Our target is a DUF4224 domain-containing protein from Burkholderiales.

The target sequence: MTSLLLSSDELHALTGYRMAARQLKALHQAGFHRARKGPTGAVILERAHYEAICAGVQQAKRPKVIPPVLNERGGRI

The starting minibinder: PSERELERMVERNAARAKSPEELIGILAEFTEYAVKYGMAEEFARVLKRVAERNPRVVRYAPIFRMEVLRKAAS

The predicted pose of the binder on its target:
Amino acid sequence: MTSLLLSSDELHALTGYRMAARQLKALHQAGFHRARKGPTGAVILERAHYEAICAGVQQAKRPKVIPPVLNERGGRI
Amino acid sequence: PSERELERMVERNAARAKSPEELIGILAEFTEYAVKYGMAEEFARVLKRVAERNPRVVRYAPIFRMEVLRKAAS
Repeated sequence: MTSLLLSSDELHALTGYRMAARQLKALHQAGFHRARKGPTGAVILERAHYEAICAGVQQAKRPKVIPPVLNERGGRI
Repeated sequence: PSERELERMVERNAARAKSPEELIGILAEFTEYAVKYGMAEEFARVLKRVAERNPRVVRYAPIFRMEVLRKAAS
């Protein structure tokens, strides 16, 4: 069962940082506007918010067509 | 390719993207490449470093870091 909030390991995977201040900056810059520091100083990010932002990014790309790498050699893979 | 080669490829291709949609597609393509060739940790590091030099990547790097690391762990 998935937790309501992203875990410490998930936050590290997302941001590449262990420090809460750096995590929060990275999350806000990536559009996770609900990310915030909790009472203990750790970052809080709701899984539902994370999933909604990710779904929006997936909708931005074309379905079933991956844009080619930026050159004629790169073509579709 | 080495991690350095991967970083150069990602940086050059991301720098040439002309739209957010194109950039997302490029990053998605490299994500699939990294999973296929067992380079998830390398790509996760590369995404962080490229984002430091390309503000447009900052918005998407966390999502693709998570995606590549999750796919490699499954």

All the structures and binding effects that follow come from computation, and none has been measured.

The first trial is M66Y, in the binder's fourth helix, and predicted affinity is lower. In the starting design, the binder's Met66 nestles against the target's Glu10, Leu14 and Tyr50. With tyrosine there, the binder has no reliable placement on the target, so we have no new contacts to inspect. Methionine is slender and flexible, and a reasonable inference is that this spot has trouble accommodating a rigid ring. The starting design remains the current lead, the one on which the next replacement is made.

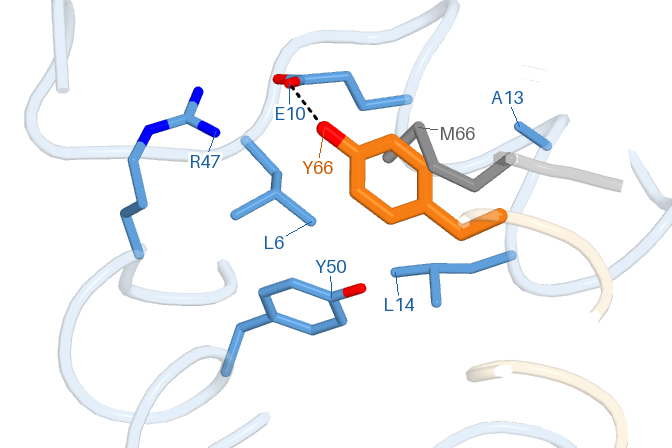
M66Y is shown with the old side chain in gray, the new one in orange and the target's residues in blue, among them Glu10, Leu14 and Tyr50. These views use one predicted model apiece and draw its polar contacts as dashes; some don't hold up in repeat predictions, and the text doesn't count them.

Next comes K48E, in the third helix, and this variant is expected to be a much weaker binder. The binder's Lys48 lies against the target's Gly16 and Tyr17 and forms a hydrogen bond to the backbone of that glycine. Glutamate reverses the charge, and the bound arrangement becomes uncertain. Perhaps a negative charge sits badly beside the backbone oxygens of this target loop. We keep the lysine.

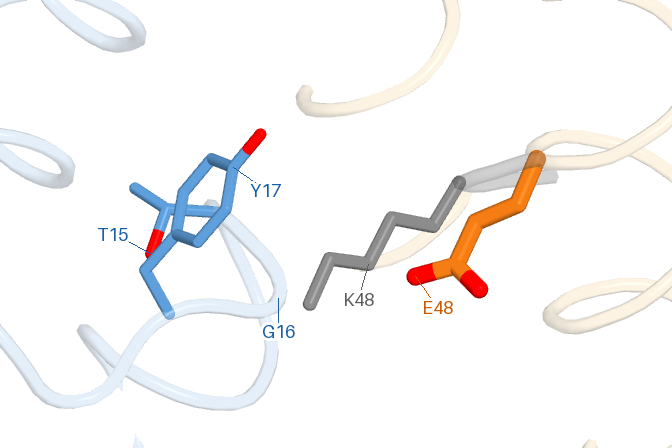
K48E is shown beside the target's Thr15, Gly16 and Tyr17.

With E29N, in the second helix, the modelled interaction gets much stronger. The binder's Glu29 rests against the target's Ile66, whereas the shorter, neutral asparagine only grazes it. So the gain comes with less contact, and no new bond accounts for it. One possibility is that holding a charged group against a hydrophobic side chain is costly, and asparagine relieves that cost. E29N is carried forward into the current lead.

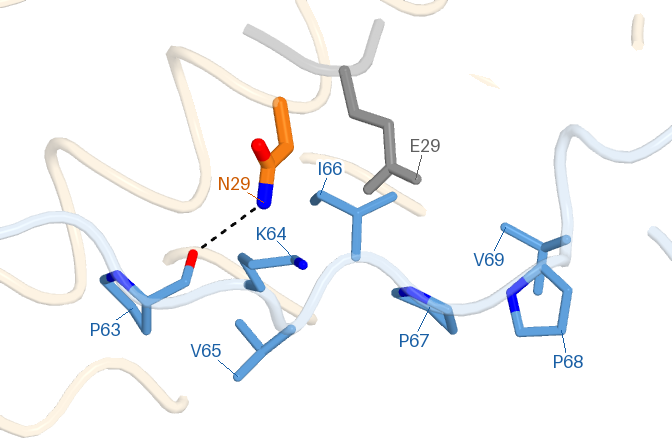
E29N appears with the target's stretch from Pro63 to Val69, including Ile66.

The fourth trial, P62E, gives a design that is predicted to bind far more weakly. The binder's Pro62, in the fourth helix, fits against the target's Leu14 and Ala30, a compact nonpolar ring on a nonpolar surface. The glutamate variant yields no trustworthy complex. Glutamate is longer and prefers to be surrounded by water, so both its size and its charge may be a poor match here. The proline stays.

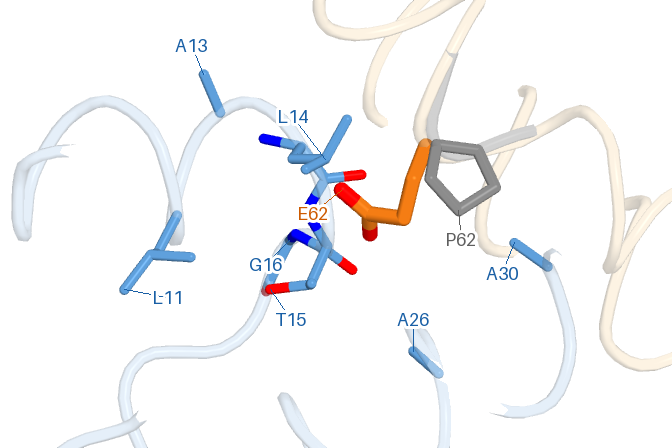
The P62E variant is laid onto the earlier design's pose, near the target's Leu14, Ala26 and Ala30.

We return to binder position 29 with N29S, and predicted affinity is about the same. Asparagine's faint contact with the target's Ile66 gives way to a similarly faint one between serine and the target's Leu70. Both side chains are small, polar and uncharged, which suggests that this character matters more than any particular partner. The current lead keeps its asparagine.

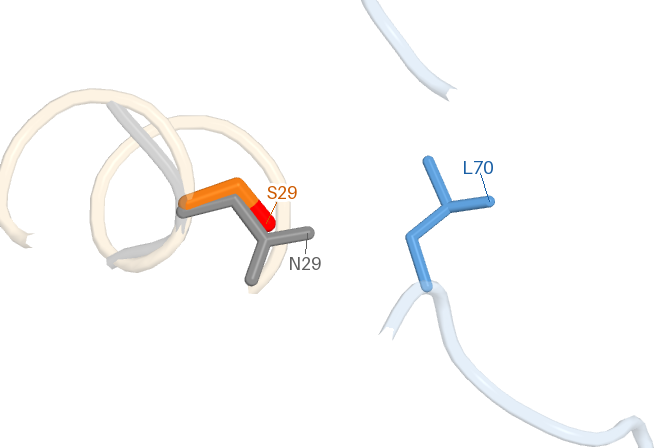
N29S is shown near the target's Leu70, with the old binder laid onto the new pose.

Now take E22L, earlier in the second helix: the modelled interaction gets weaker. The binder's Glu22 has no persistent contact with the target, and leucine just brushes the target's Val65. So little contact probably leaves most of the leucine exposed to water, a poor exchange for a charged residue that is comfortable there. This replacement is dropped.

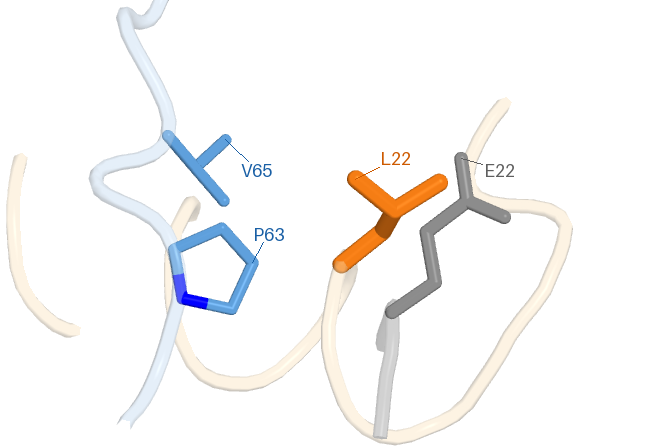
E22L is drawn with the target's Pro63 and Val65.

At the same position, E22R leaves predicted affinity essentially unchanged. Where glutamate has no steady partner, arginine reaches the edge of the target's Val65 and Ile66, touching them only lightly. Either charge is tolerated here while leucine does worse, which is what you might expect of a position that mainly faces solvent. The binder's Glu22 stays in the current lead.

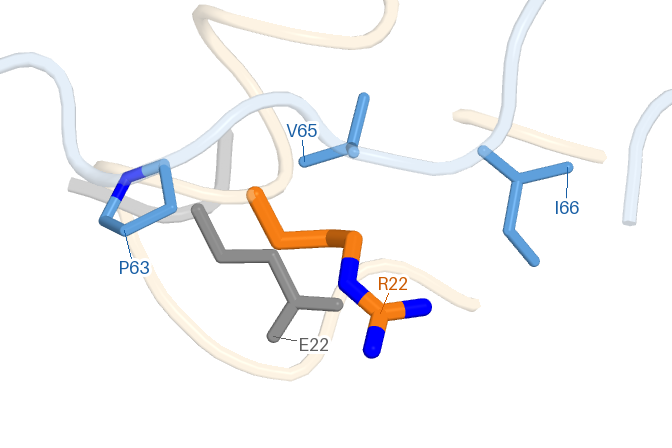
E22R is drawn with the target's Pro63, Val65 and Ile66.

The eighth trial is N29H, and the result is expected to be a weaker binder than the current lead. Asparagine only skims the target's Ile66, while histidine settles against the target's Pro68. Look at the pattern at this position. Glutamate and histidine make fuller contact with the target, yet the smaller asparagine and serine are preferred. The likely lesson is that a small, neutral side chain interferes least with this stretch of the target. We stay with asparagine.

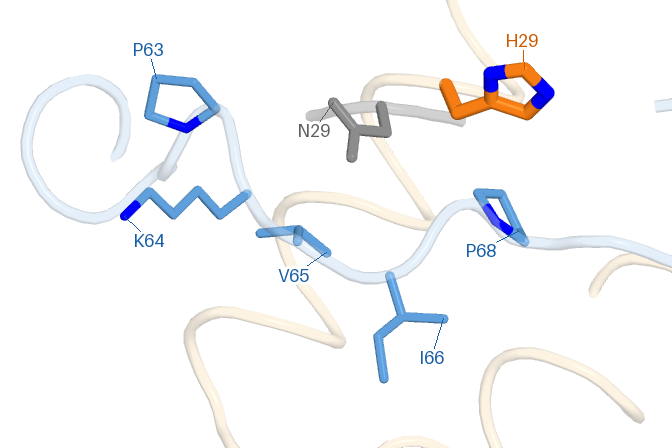
N29H appears alongside target residues including Val65, Ile66 and Pro68.

For R70L, near the end of the fourth helix, predicted affinity is lower. The binder's Arg70 forms a salt bridge with the target's Glu10, although it also sits near a like charge, the target's Arg47. Leucine removes both the attraction and the possible repulsion, and finds no lasting contact of its own. Apparently the salt bridge is worth more than the neighboring positive charge costs, and the arginine is retained.

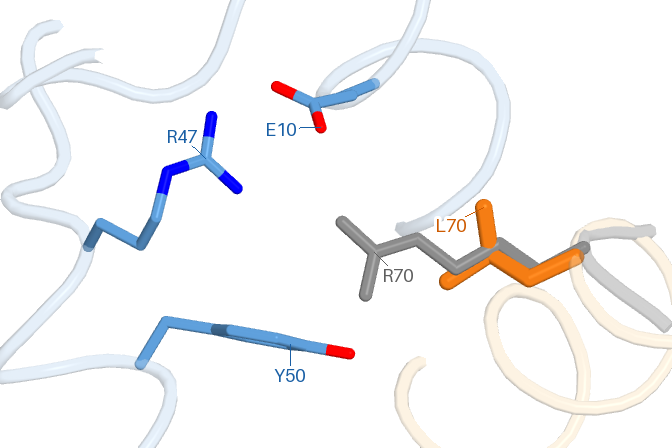
R70L is shown with the target's Glu10, Arg47 and Tyr50.

Next door, L69Q makes the modelled interaction much weaker. The binder's Leu69 leans on the target's Ala13, and glutamine does too. The contacts that change belong to the binder's Arg65, one helical turn away, which loses its hydrogen bond to the backbone of the target's His12 and its contact with the target's Thr15. Leucine is a natural partner for alanine's methyl group, and it may also help hold that arginine in position. A replacement can thus keep its own contact and still disturb a neighbor's. Leucine stays.

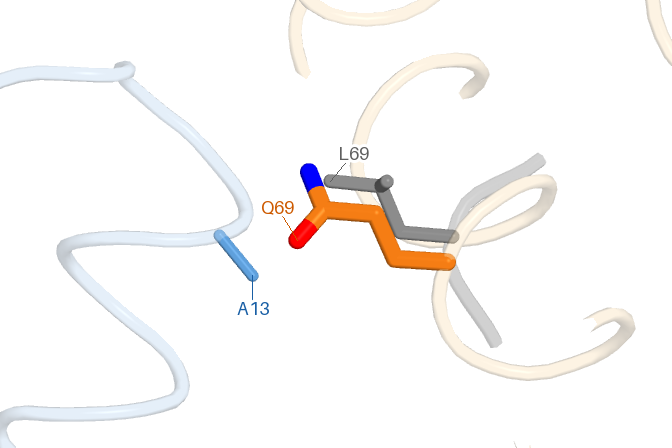
L69Q is shown next to the target's Ala13.

The eleventh trial is Y33R, in the second helix, and this design is predicted to bind more tightly. The binder's Tyr33 lies against the target's Leu70, while arginine has no stable contact with the target. The binder also shifts its position, and its Arg65 loses contact with the target's Thr15. These losses don't explain the gain, though the shifted arrangement may simply fit better. They do suggest that the contact with the target's Thr15, also lost with L69Q, is dispensable. The current lead is now E29N+Y33R.

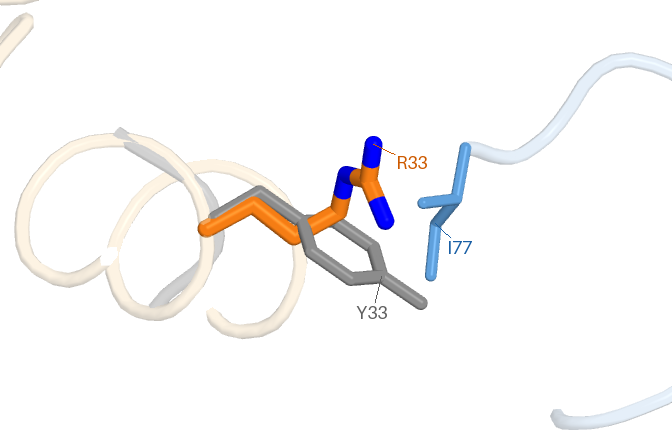
Y33R is shown with the target's Ile77, the old binder laid onto the new pose.

Back in the fourth helix, we have M66W, and predicted affinity is far lower. The methionine's fit against the target's Glu10, Leu14 and Tyr50 is given up, and no dependable bound arrangement emerges. Tyrosine and tryptophan have now both fared worse than methionine. Tryptophan offers plenty of hydrophobic surface, so the difficulty is probably shape: the site seems to suit a narrow chain that can bend. The binder keeps Met66.

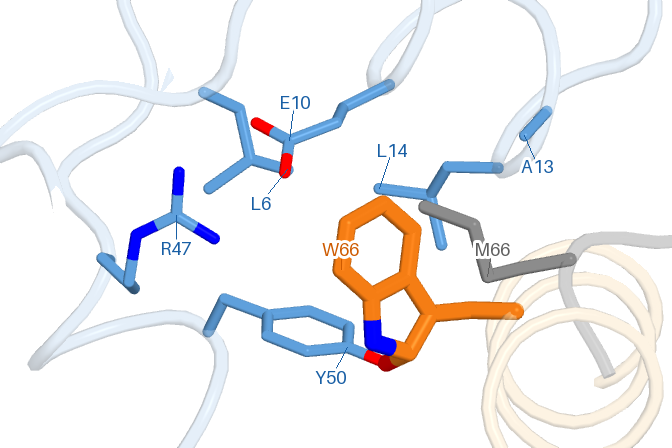
M66W is drawn among target residues including Glu10, Leu14 and Tyr50.

I26Q, in the second helix, is expected to make a much weaker binder. The binder's Ile26 rests on the target's Arg76, whereas glutamine keeps no regular contact with the target. The binder moves, and its Arg65 loses the hydrogen bond to the backbone of the target's His12. Isoleucine may help seat the binder by lying along the nonpolar part of the target's arginine. The same hydrogen bond disappears with L69Q, which hints that it matters, although neither trial tests it alone. The current lead is unchanged.

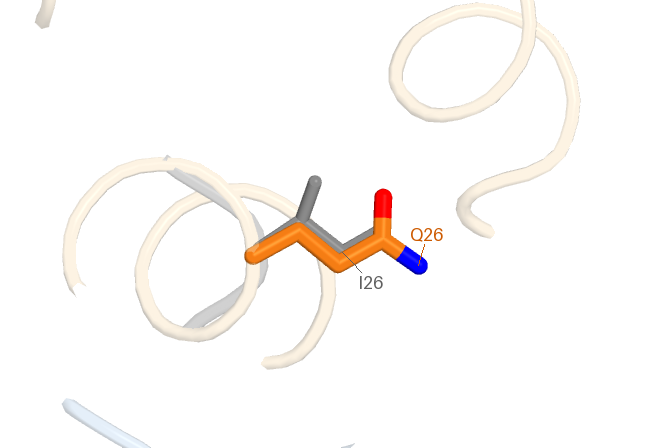
I26Q is shown with the old binder laid onto the new pose and no target residue near enough to draw.

With P62I, the modelled interaction gets far weaker. Proline's contacts with the target's Leu14 and Ala30 might seem to invite a larger hydrophobic residue, but the isoleucine variant cannot be placed on the target with any confidence. Since a charged and a nonpolar replacement both do so poorly, polarity alone is unlikely to be the explanation. Proline's compact shape, or the way it constrains the binder's backbone, is a better candidate. We keep it.

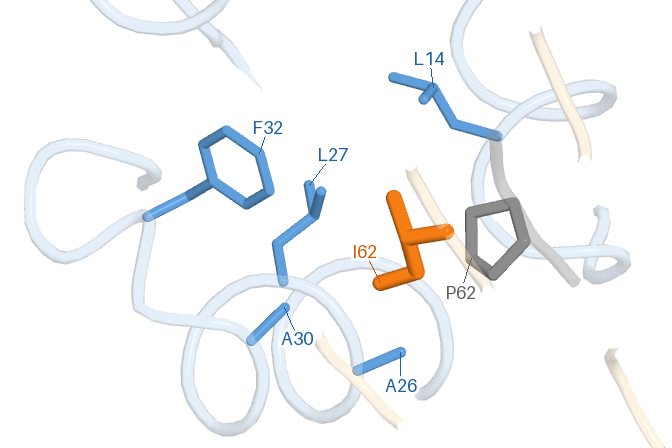
P62I appears with the target's Leu14, Ala26, Leu27, Ala30 and Phe32.

The fifteenth trial, K48V, is predicted to bind about as tightly as the current lead. Valine gives up lysine's hydrogen bond to the target's Gly16 and makes only glancing contact with the target's Thr15, Gly16 and Tyr17. Elsewhere, the binder's Pro1 and Leu6 pick up the target's Ile77 and the binder's Met9 meets the target's Arg76, while the binder's Ile24 leaves the target's Val57. These gains and losses may cancel. Lysine therefore looks replaceable, and the trouble with K48E is more plausibly the negative charge it introduces. The valine is not carried forward.

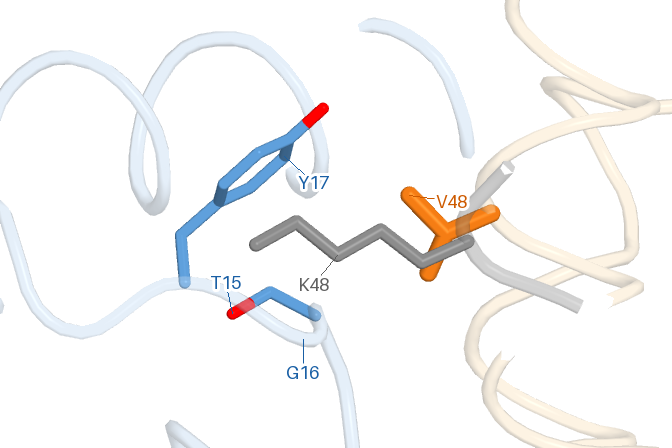
K48V is shown beside the target's Thr15, Gly16 and Tyr17.

A turn further along the third helix comes A51G, and predicted affinity is higher. Neither alanine nor glycine makes sustained contact with the target. However, the binder's Glu52 gains a hydrogen bond to the target's Tyr17, and the binder's Arg65 gains one to the backbone of the target's Leu14. Glycine usually costs a helix some stability, but here losing a methyl group may give nearby residues the room or flexibility to reach their partners. A51G joins the current lead.

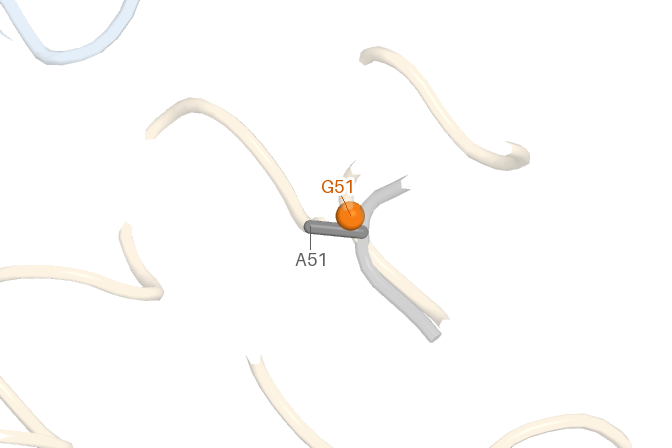
A51G is shown with no target residue close enough to be drawn.

That makes E29N+Y33R+A51G the best design overall. It is expected to be a much stronger binder than the starting design, and its interface is predicted with confidence.

The final sequence: PSERELERMVERNAARAKSPEELIGILANFTERAVKYGMAEEFARVLKRVGERNPRVVRYAPIFRMEVLRKAAS

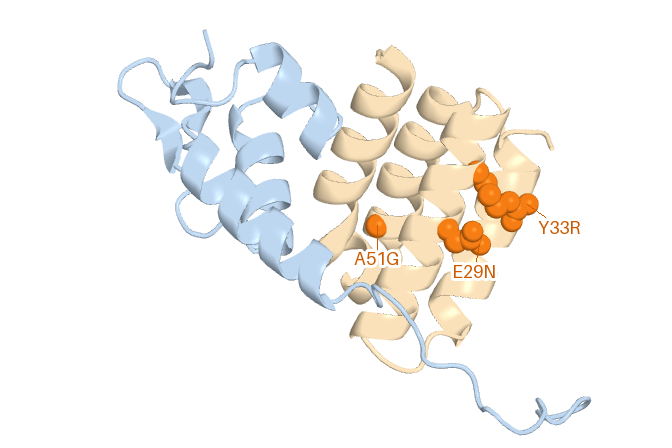
The whole final complex is shown with the target in pale blue, the binder in pale orange and the side chains changed by E29N+Y33R+A51G as orange spheres.

So what does this target want from a binder? The predictions favor a hydrophobic center on the binder's fourth helix, with a compact Pro62 against the target's Leu14 and Ala30, a flexible Met66 against the target's Leu14 and Tyr50, and a nonpolar Leu69 on the target's Ala13. The binder's Ile24, Tyr60, Ile63 and Phe64 extend this surface around the target's Val57, though no trial tests them.

Around that center, the modelled interface is polar. The binder's Arg65 forms hydrogen bonds to the target's backbone at His12, Ala13 and Leu14. The binder's Arg70 and Glu67 make salt bridges with the target's Glu10 and Lys61, respectively, and the binder's Lys48 and Glu52 engage the target's loop at Gly16 and Tyr17.

Elsewhere on the binder, the predictions favor isoleucine at 26, a charged residue at 22, a small neutral polar one at 29, arginine over tyrosine at 33 and glycine over alanine at 51. They argue against aromatic rings at 66, larger residues in place of proline at 62, a negative charge at 48, glutamine at 26 or 69, and leucine at 22 or 70. Every predicted gain here comes from a residue that ends up touching the target little or not at all, so the predictions favor preserving the close-fitting center and adjusting the positions around it.